Researcher: The binder covers a surface of beta strands and adjoining loops on a CsgH-like domain-containing protein from Hyphomicrobiales.

The target sequence is: MEIMMAPTDAPAIHCNIEVVHQNGSVALRVRVVSASATSGDYTLEVQSRGPSGSSDVSQAGAFSGKPEVPIFVGLAGLIMTSGTRSVARLTVQTADARSCSAERVISEE

The starting minibinder is: SDDRELARLFDELFPAIAAGDVERAREVAREMVRRFPEEIRANGLSENDVYAFVNALAAGKPFGPEARFSQ

The predicted pose of the binder on its target:
């Protein structure tokens, strides 16, 4: 059965937290892609819990971008020790009322 | 476009960091700031944020808002 379905939605906005590990350090970046020109705000919260204690780091800012061009809005570097678990949470809201969120769990390896 | 070229340099930056290639990462950061300062600001970053990020990771230090330890 080949029932043609209308598109469920136009591409809204896609966001992702990208993680790179390097010898006890972790670099994070926030990638945002929109099908249309966009502006907005982001918040990146990172909570770390481990044997040496806990920490909270937050970052927020405004951005603007062109259609379908990746926007890299957040940069964070973390020091990860053995047994530490970090959770990064991203919220993005645009001026034209679109939103997205992402979460990454980061463990030392 | 200049925005696409900046995005390409971001894609070069992170592999260099992953490889521990500090000299390469600094070179990429310098090119980003030299060539695309307006585009960096459009991404919500300052020119100094790009440099500080690479230099902090090279020094084994965190980058971003000051970390707080709860007791």

How do they meet?

Modeller: These structures and binding outcomes are all predictions, with no affinity measurements behind them. On binder helix 1, D3 pairs with target K66, while F10 and F14 rest against the strands. F53 on helix 4 covers target A27, L75 and A76. Helix 3 and the binder's tail add backbone hydrogen bonds.

Researcher: What does F14W do on helix 1?

Modeller: It is predicted to strengthen binding and becomes the current lead. Both rings touch target V20, A27, L28 and R29, but tryptophan reaches E18 and leaves L75. Its broader ring probably covers these nonpolar groups and side-chain stems better.

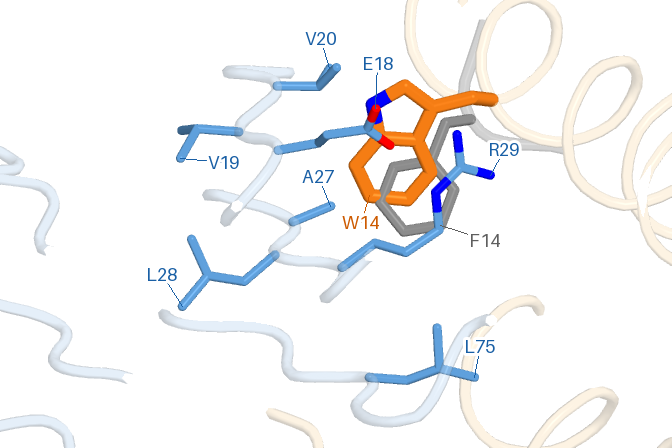
F14W, with the old side chain gray, the new one orange, and target residues including E18, V20 and R29 blue. Throughout, dashed lines are the polar contacts of just the one model drawn; only those that persist from model to model count as bonds in the text.

Researcher: And Q71K, at the tail's tip?

Modeller: Predicted affinity is about the same, so the current lead stays. Glutamine only grazes target S52, and lysine finds no lasting partner.

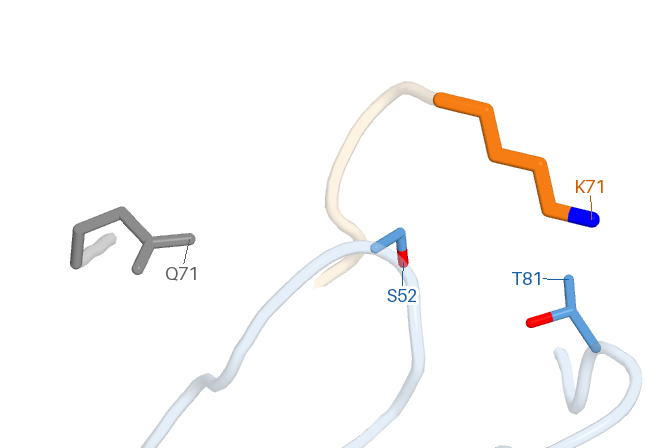
Q71K near target S52 and T81, with the old binder overlaid on the new pose.

Researcher: What about P65Q, in the tail loop?

Modeller: Predicted affinity increases, and the replacement is kept. Proline touches target V46, V57, Q59 and A76, whereas glutamine retains only V57. The contacts don't explain the gain, though removing proline may let the loop settle more comfortably.

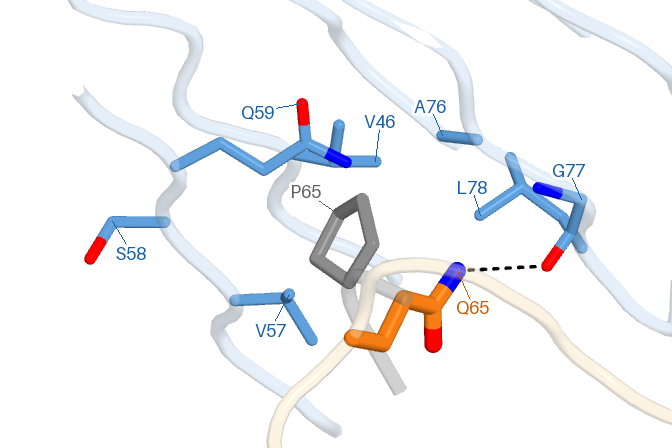
P65Q with target V46, V57, Q59 and A76.

Researcher: How does F10H/N43S/F63G/Q65M fare?

Modeller: It is predicted to weaken binding greatly and is dropped. The binder shifts. Its H10 keeps the old contacts, but S43 trades target I71 and F72 for Y42 and V73, and M65 leaves target V57. Glycine at 63 loses both the packing against target L75 and the backbone bond to G77. Losing that ring may matter, but no replacement is isolated.

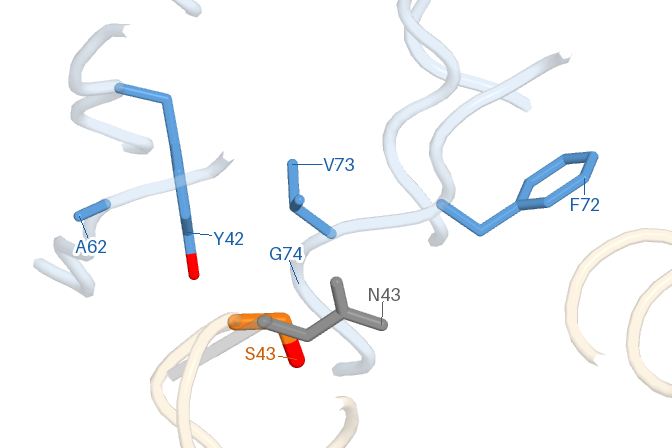
N43S near target Y42, F72 and V73, with the old binder overlaid on the new pose.

Researcher: And F10Y/D49S/L57I/Q65N?

Modeller: Predicted affinity decreases, so none is kept. Binder Y10 and I57 preserve their positions' contacts, S49 loses a glancing touch on target L75, and N65 exchanges packing on target V57 for a bond to the S58 backbone. Binder W14 and N43 also lose packing on target V19 and F72, respectively, so the cost may be indirect.

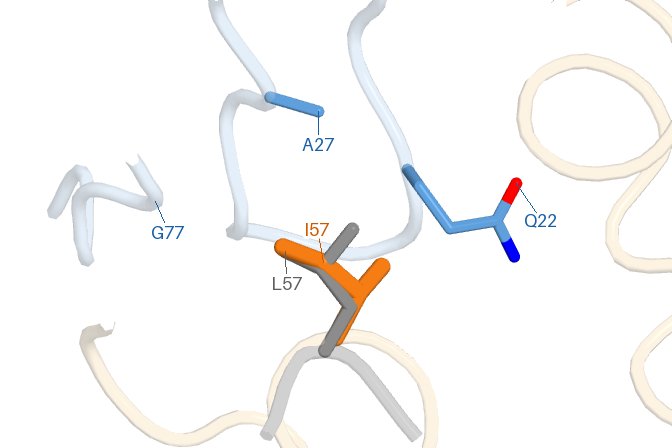
L57I beside target Q22, A27 and G77.

Researcher: What happens with D3L/F10L/F63H/E66M?

Modeller: Predicted affinity falls sharply, with no reliable placement of the binder, and the set is discarded. It removes the charge that pairs with target K66 and changes the rings lying on target F72 and L75, while binder E66 had little contact to lose. The blame can't be apportioned.

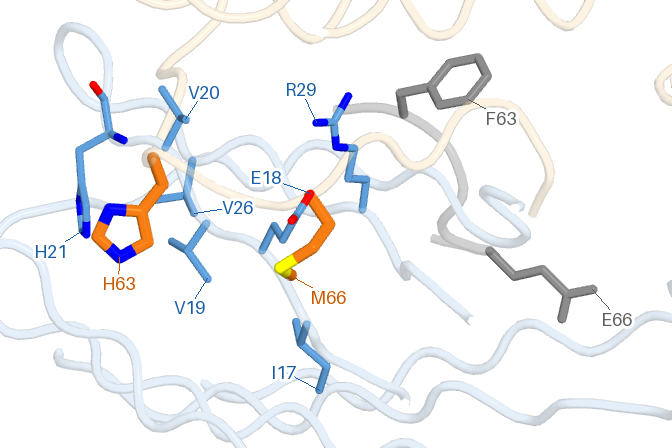
E66M and F63H overlaid on the earlier pose, with target E18, V20 and R29.

Researcher: What about D3E alone, early in helix 1?

Modeller: Predicted binding is essentially unchanged, and D3 stays. Either acid forms the salt bridge with target K66, suggesting that this pairing tolerates the extra length.

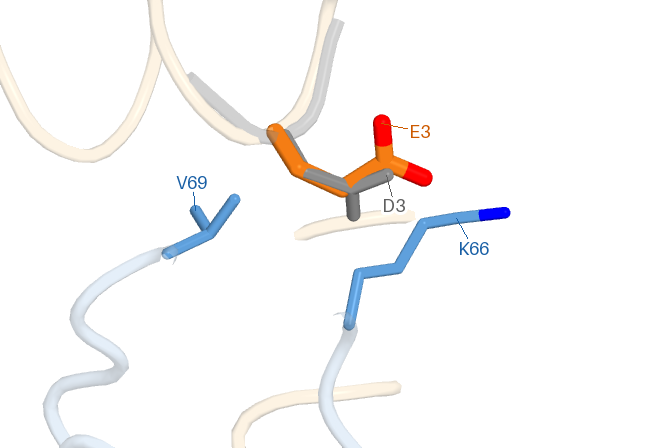
D3E with target K66 and V69.

Researcher: And N43L, on helix 3?

Modeller: It is predicted to weaken binding and is set aside. Leucine holds on to target I71 but loses F72, and neighbouring binder A42 loses its backbone bond to target S64. A purely nonpolar side chain may suit this site poorly because target backbone groups lie within reach.

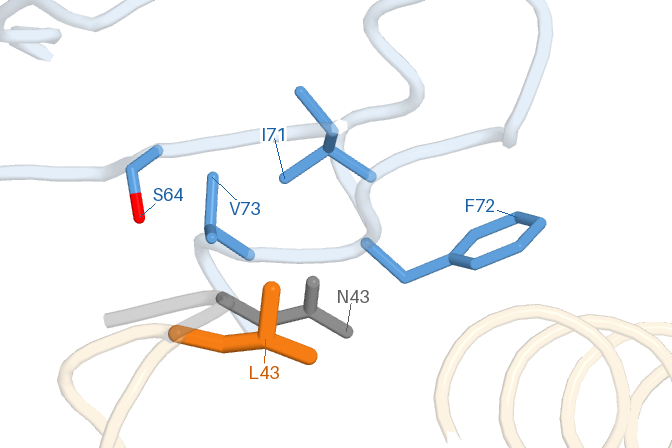
N43L among target S64, I71, F72 and V73.

Researcher: What does the round with N43Q/S46T/L57W/G64T give?

Modeller: Predicted affinity increases, and all four enter the current lead. Binder Q43 keeps target I71 and hydrogen-bonds to the F72 backbone. On helix 4, W57 meets target Q22 where leucine met A27. In the loops, T46 makes no steady contact, and T64 packs against target V57 in place of glycine's bond to Q59. Binder Q65 gains bonds to target Y42 and Q59. The new polar contacts may help, but no single replacement can claim the gain.

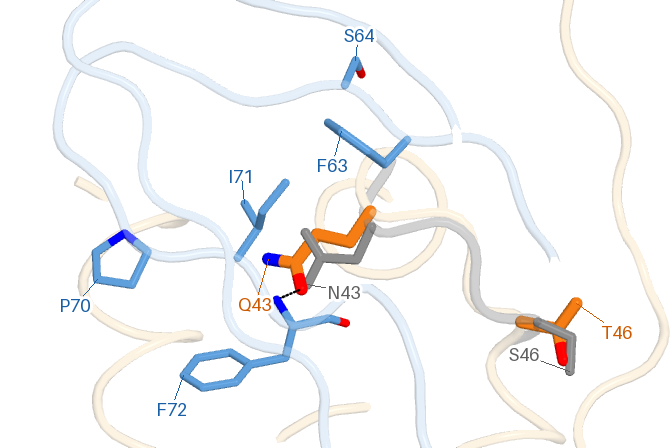
N43Q and S46T with target S64, I71 and F72.

Researcher: How about V22M, on helix 2?

Modeller: Predicted affinity decreases, so valine stays. Neither side chain has a steady hold on the target. Binder W57 gains packing while A42 loses a bond to target S64, perhaps through rearrangement inside the binder, but the cause is unclear.

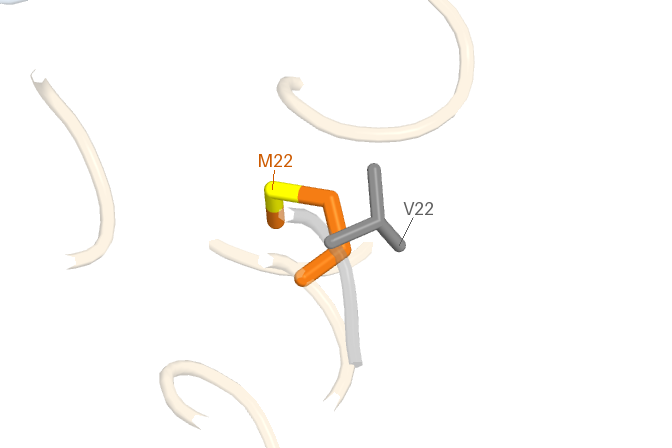
V22M, with no target residue close enough to draw.

Researcher: And F53M, on helix 4?

Modeller: It is predicted to weaken binding substantially and isn't kept. Phenylalanine spans target A27, L75 and A76, while methionine reaches only L75. Binder Q65 also loses bonds to target Y42 and Q59. The small alanines probably leave a shallow surface that a flat ring fills better than a flexible chain.

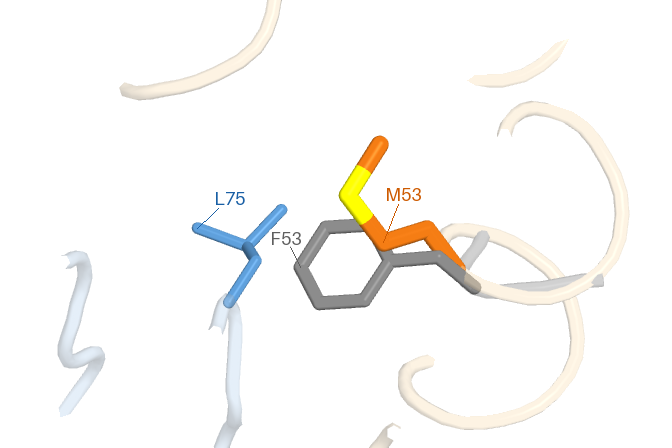
F53M beside target L75, with the old binder overlaid on the new pose.

Researcher: What does A18I do on helix 1?

Modeller: Predicted affinity drops, and alanine remains. Alanine skims target V20, H21 and Q22, whereas isoleucine packs against V20. That closer contact doesn't explain the loss, though a branched side chain may crowd the spot.

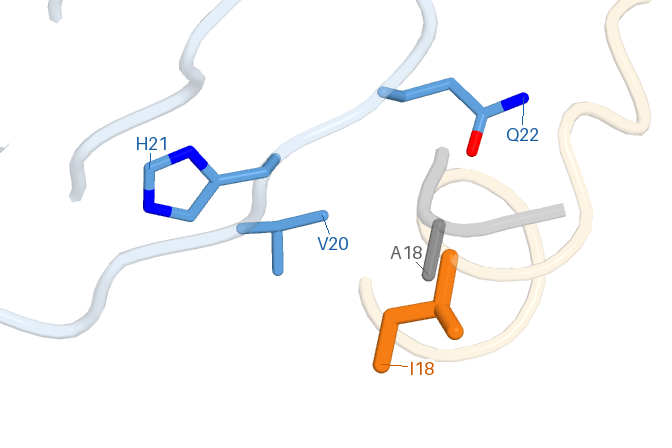
A18I near target V20, H21 and Q22.

Researcher: And L13E, on the same helix?

Modeller: This is predicted to strengthen binding and joins the current lead. Leucine has no steady partner, but glutamate forms a salt bridge with target R29, plausibly the source of the gain. Other contacts adjust too: the backbone-to-backbone bond with target S64 passes from binder A42 to Q43, and binder L45 gains packing on target V73.

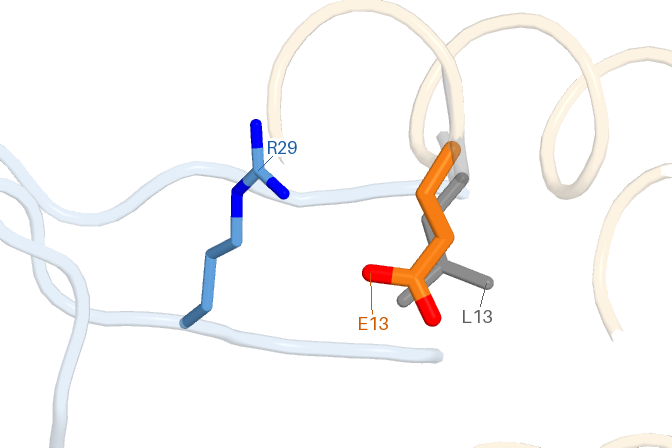
L13E with target R29.

Researcher: What if W14F restores the original ring?

Modeller: Predicted affinity decreases steeply, so tryptophan stays. It covers target E18 through V20 and A27 through R29, while the variant has no dependable bound arrangement. Since the starting design does dock with phenylalanine, the intervening replacements may have increased reliance on the larger ring.

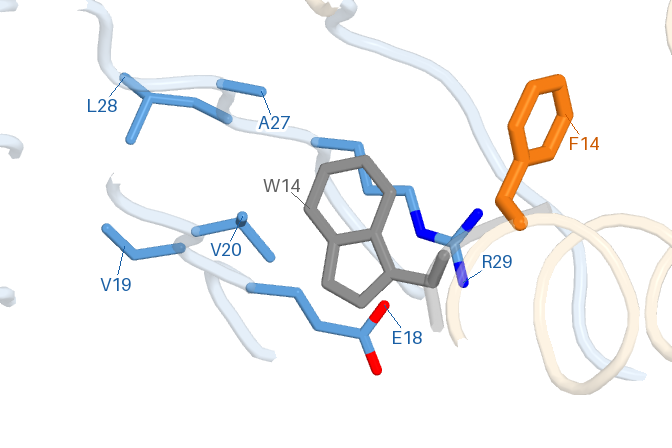
W14F overlaid on the earlier pose, with target V20, A27 and R29.

Researcher: And R4E/W14F/Q43Y/K61P?

Modeller: Binding is predicted to be far weaker, with no trustworthy pose, and the current lead stands. Beforehand, binder R4 contacts target E68 and V69, Q43 bonds to target S64 and F72, and K61 just brushes target I79. W14F is damaging alone, so the others' effects can't be read here.

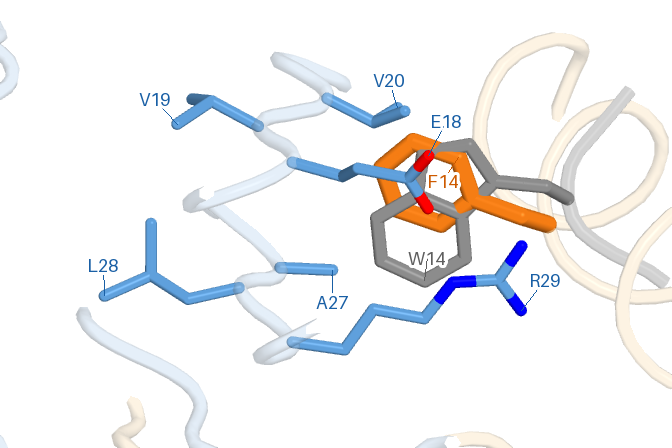
W14F in the combined variant, overlaid on the earlier pose near target V20, A27 and R29.

Researcher: What about Q43E, on helix 3?

Modeller: It is predicted to weaken binding severely and is rejected. No convincing pose emerges. Glutamate has nearly glutamine's shape but adds a charge and lacks its amide donor, so it probably can't keep the side-chain bond to the backbone of target F72.

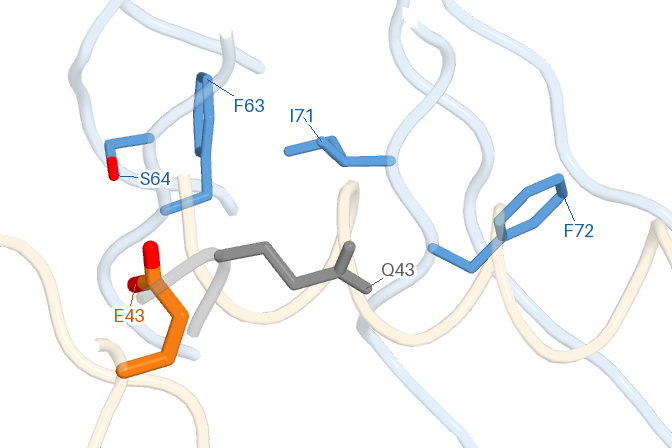
Q43E overlaid on the earlier pose, with target S64, I71 and F72.

Researcher: How does W14V fare?

Modeller: Predicted affinity plunges, the binder's placement becomes uncertain, and W14 is retained. Valine is hydrophobic but presumably much too small to span the target strands carrying V20 and A27.

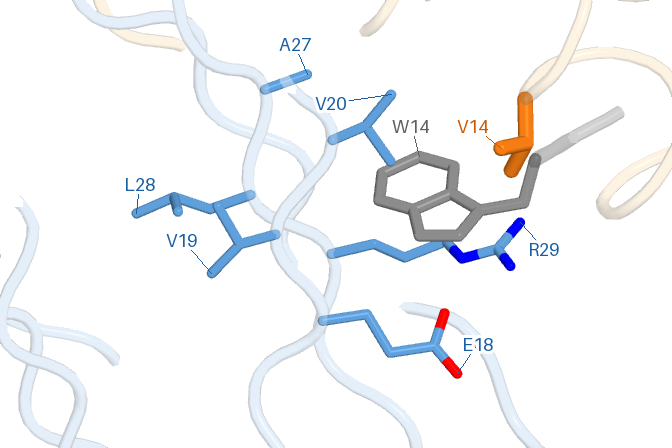
W14V with target E18, V20, A27 and R29.

Researcher: And F10Y by itself, on helix 1?

Modeller: Predicted affinity holds about level, so F10 stays. Both rings lie against target F72, and the backbone bond to target R29 persists. Some hydrogen bonds change elsewhere, but the added hydroxyl brings no evident benefit.

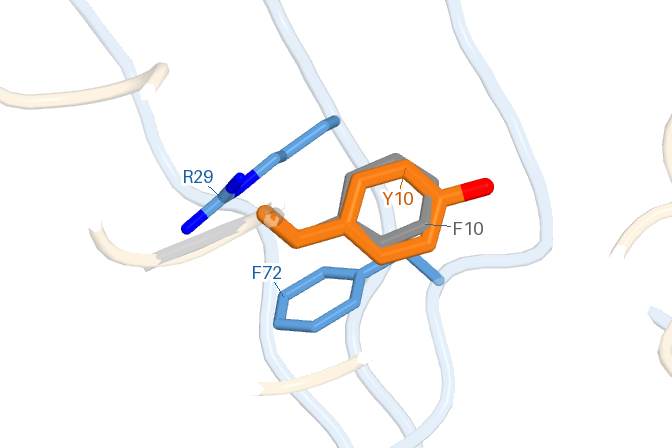
F10Y beside target R29 and F72.

Researcher: What does Q43R do?

Modeller: It is predicted to weaken binding greatly and isn't carried forward. Without a reliable pose, its contacts are unknown. Arginine can donate hydrogen bonds, but its length and charge may not fit where glutamine sits among target S64, I71 and F72.

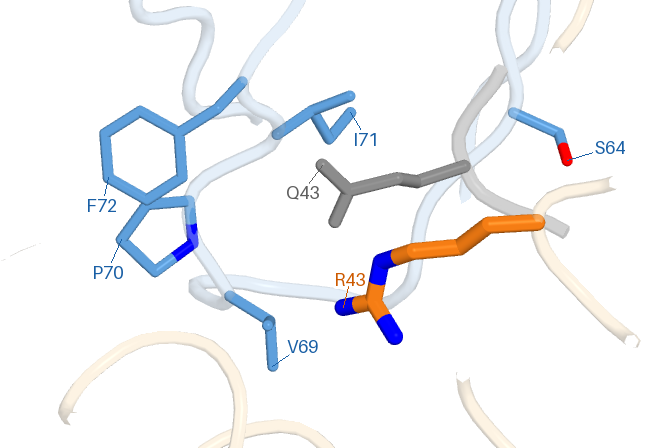
Q43R with target S64, V69, I71 and F72.

Researcher: Which design is best overall?

Modeller: The one carrying L13E/F14W/N43Q/S46T/L57W/G64T/P65Q. Its predicted binding is far stronger than the starting design's, and its interface is modelled with confidence.

Its sequence is: SDDRELARLFDEEWPAIAAGDVERAREVAREMVRRFPEEIRAQGLTENDVYAFVNAWAAGKPFTQEARFSQ

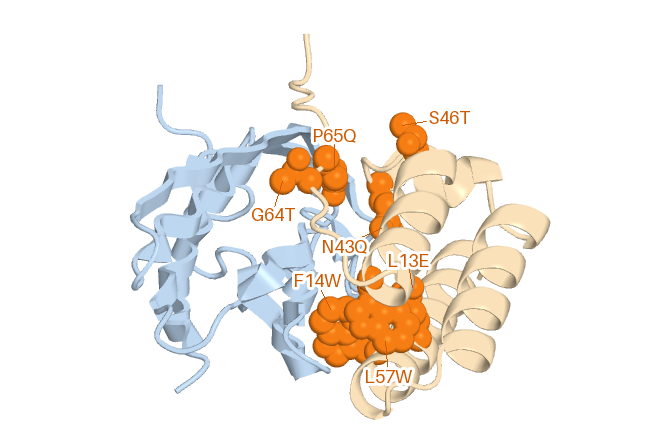
The whole final complex, with the target pale blue, the binder pale orange and side chains that differ from the start as orange spheres.

Researcher: So what does this target want from a binder?

Modeller: The predictions favor broad aromatic rings over its strands: tryptophan at binder 14 across target V20 and A27 through R29, phenylalanine at 53 on target A27, L75 and A76, and phenylalanine or tyrosine at 10 on target F72. Binder F63 also covers target L75, though its contribution is never isolated.

Around those rings, they favor glutamate at 13 for target R29 and accept either acid at 3 for target K66. Glutamine suits binder 43 and 65, where it bonds to the target's backbone. They disfavor shrinking 14, methionine at 53, leucine or a charge at 43, and the bulkier isoleucine at 18 or methionine at 22.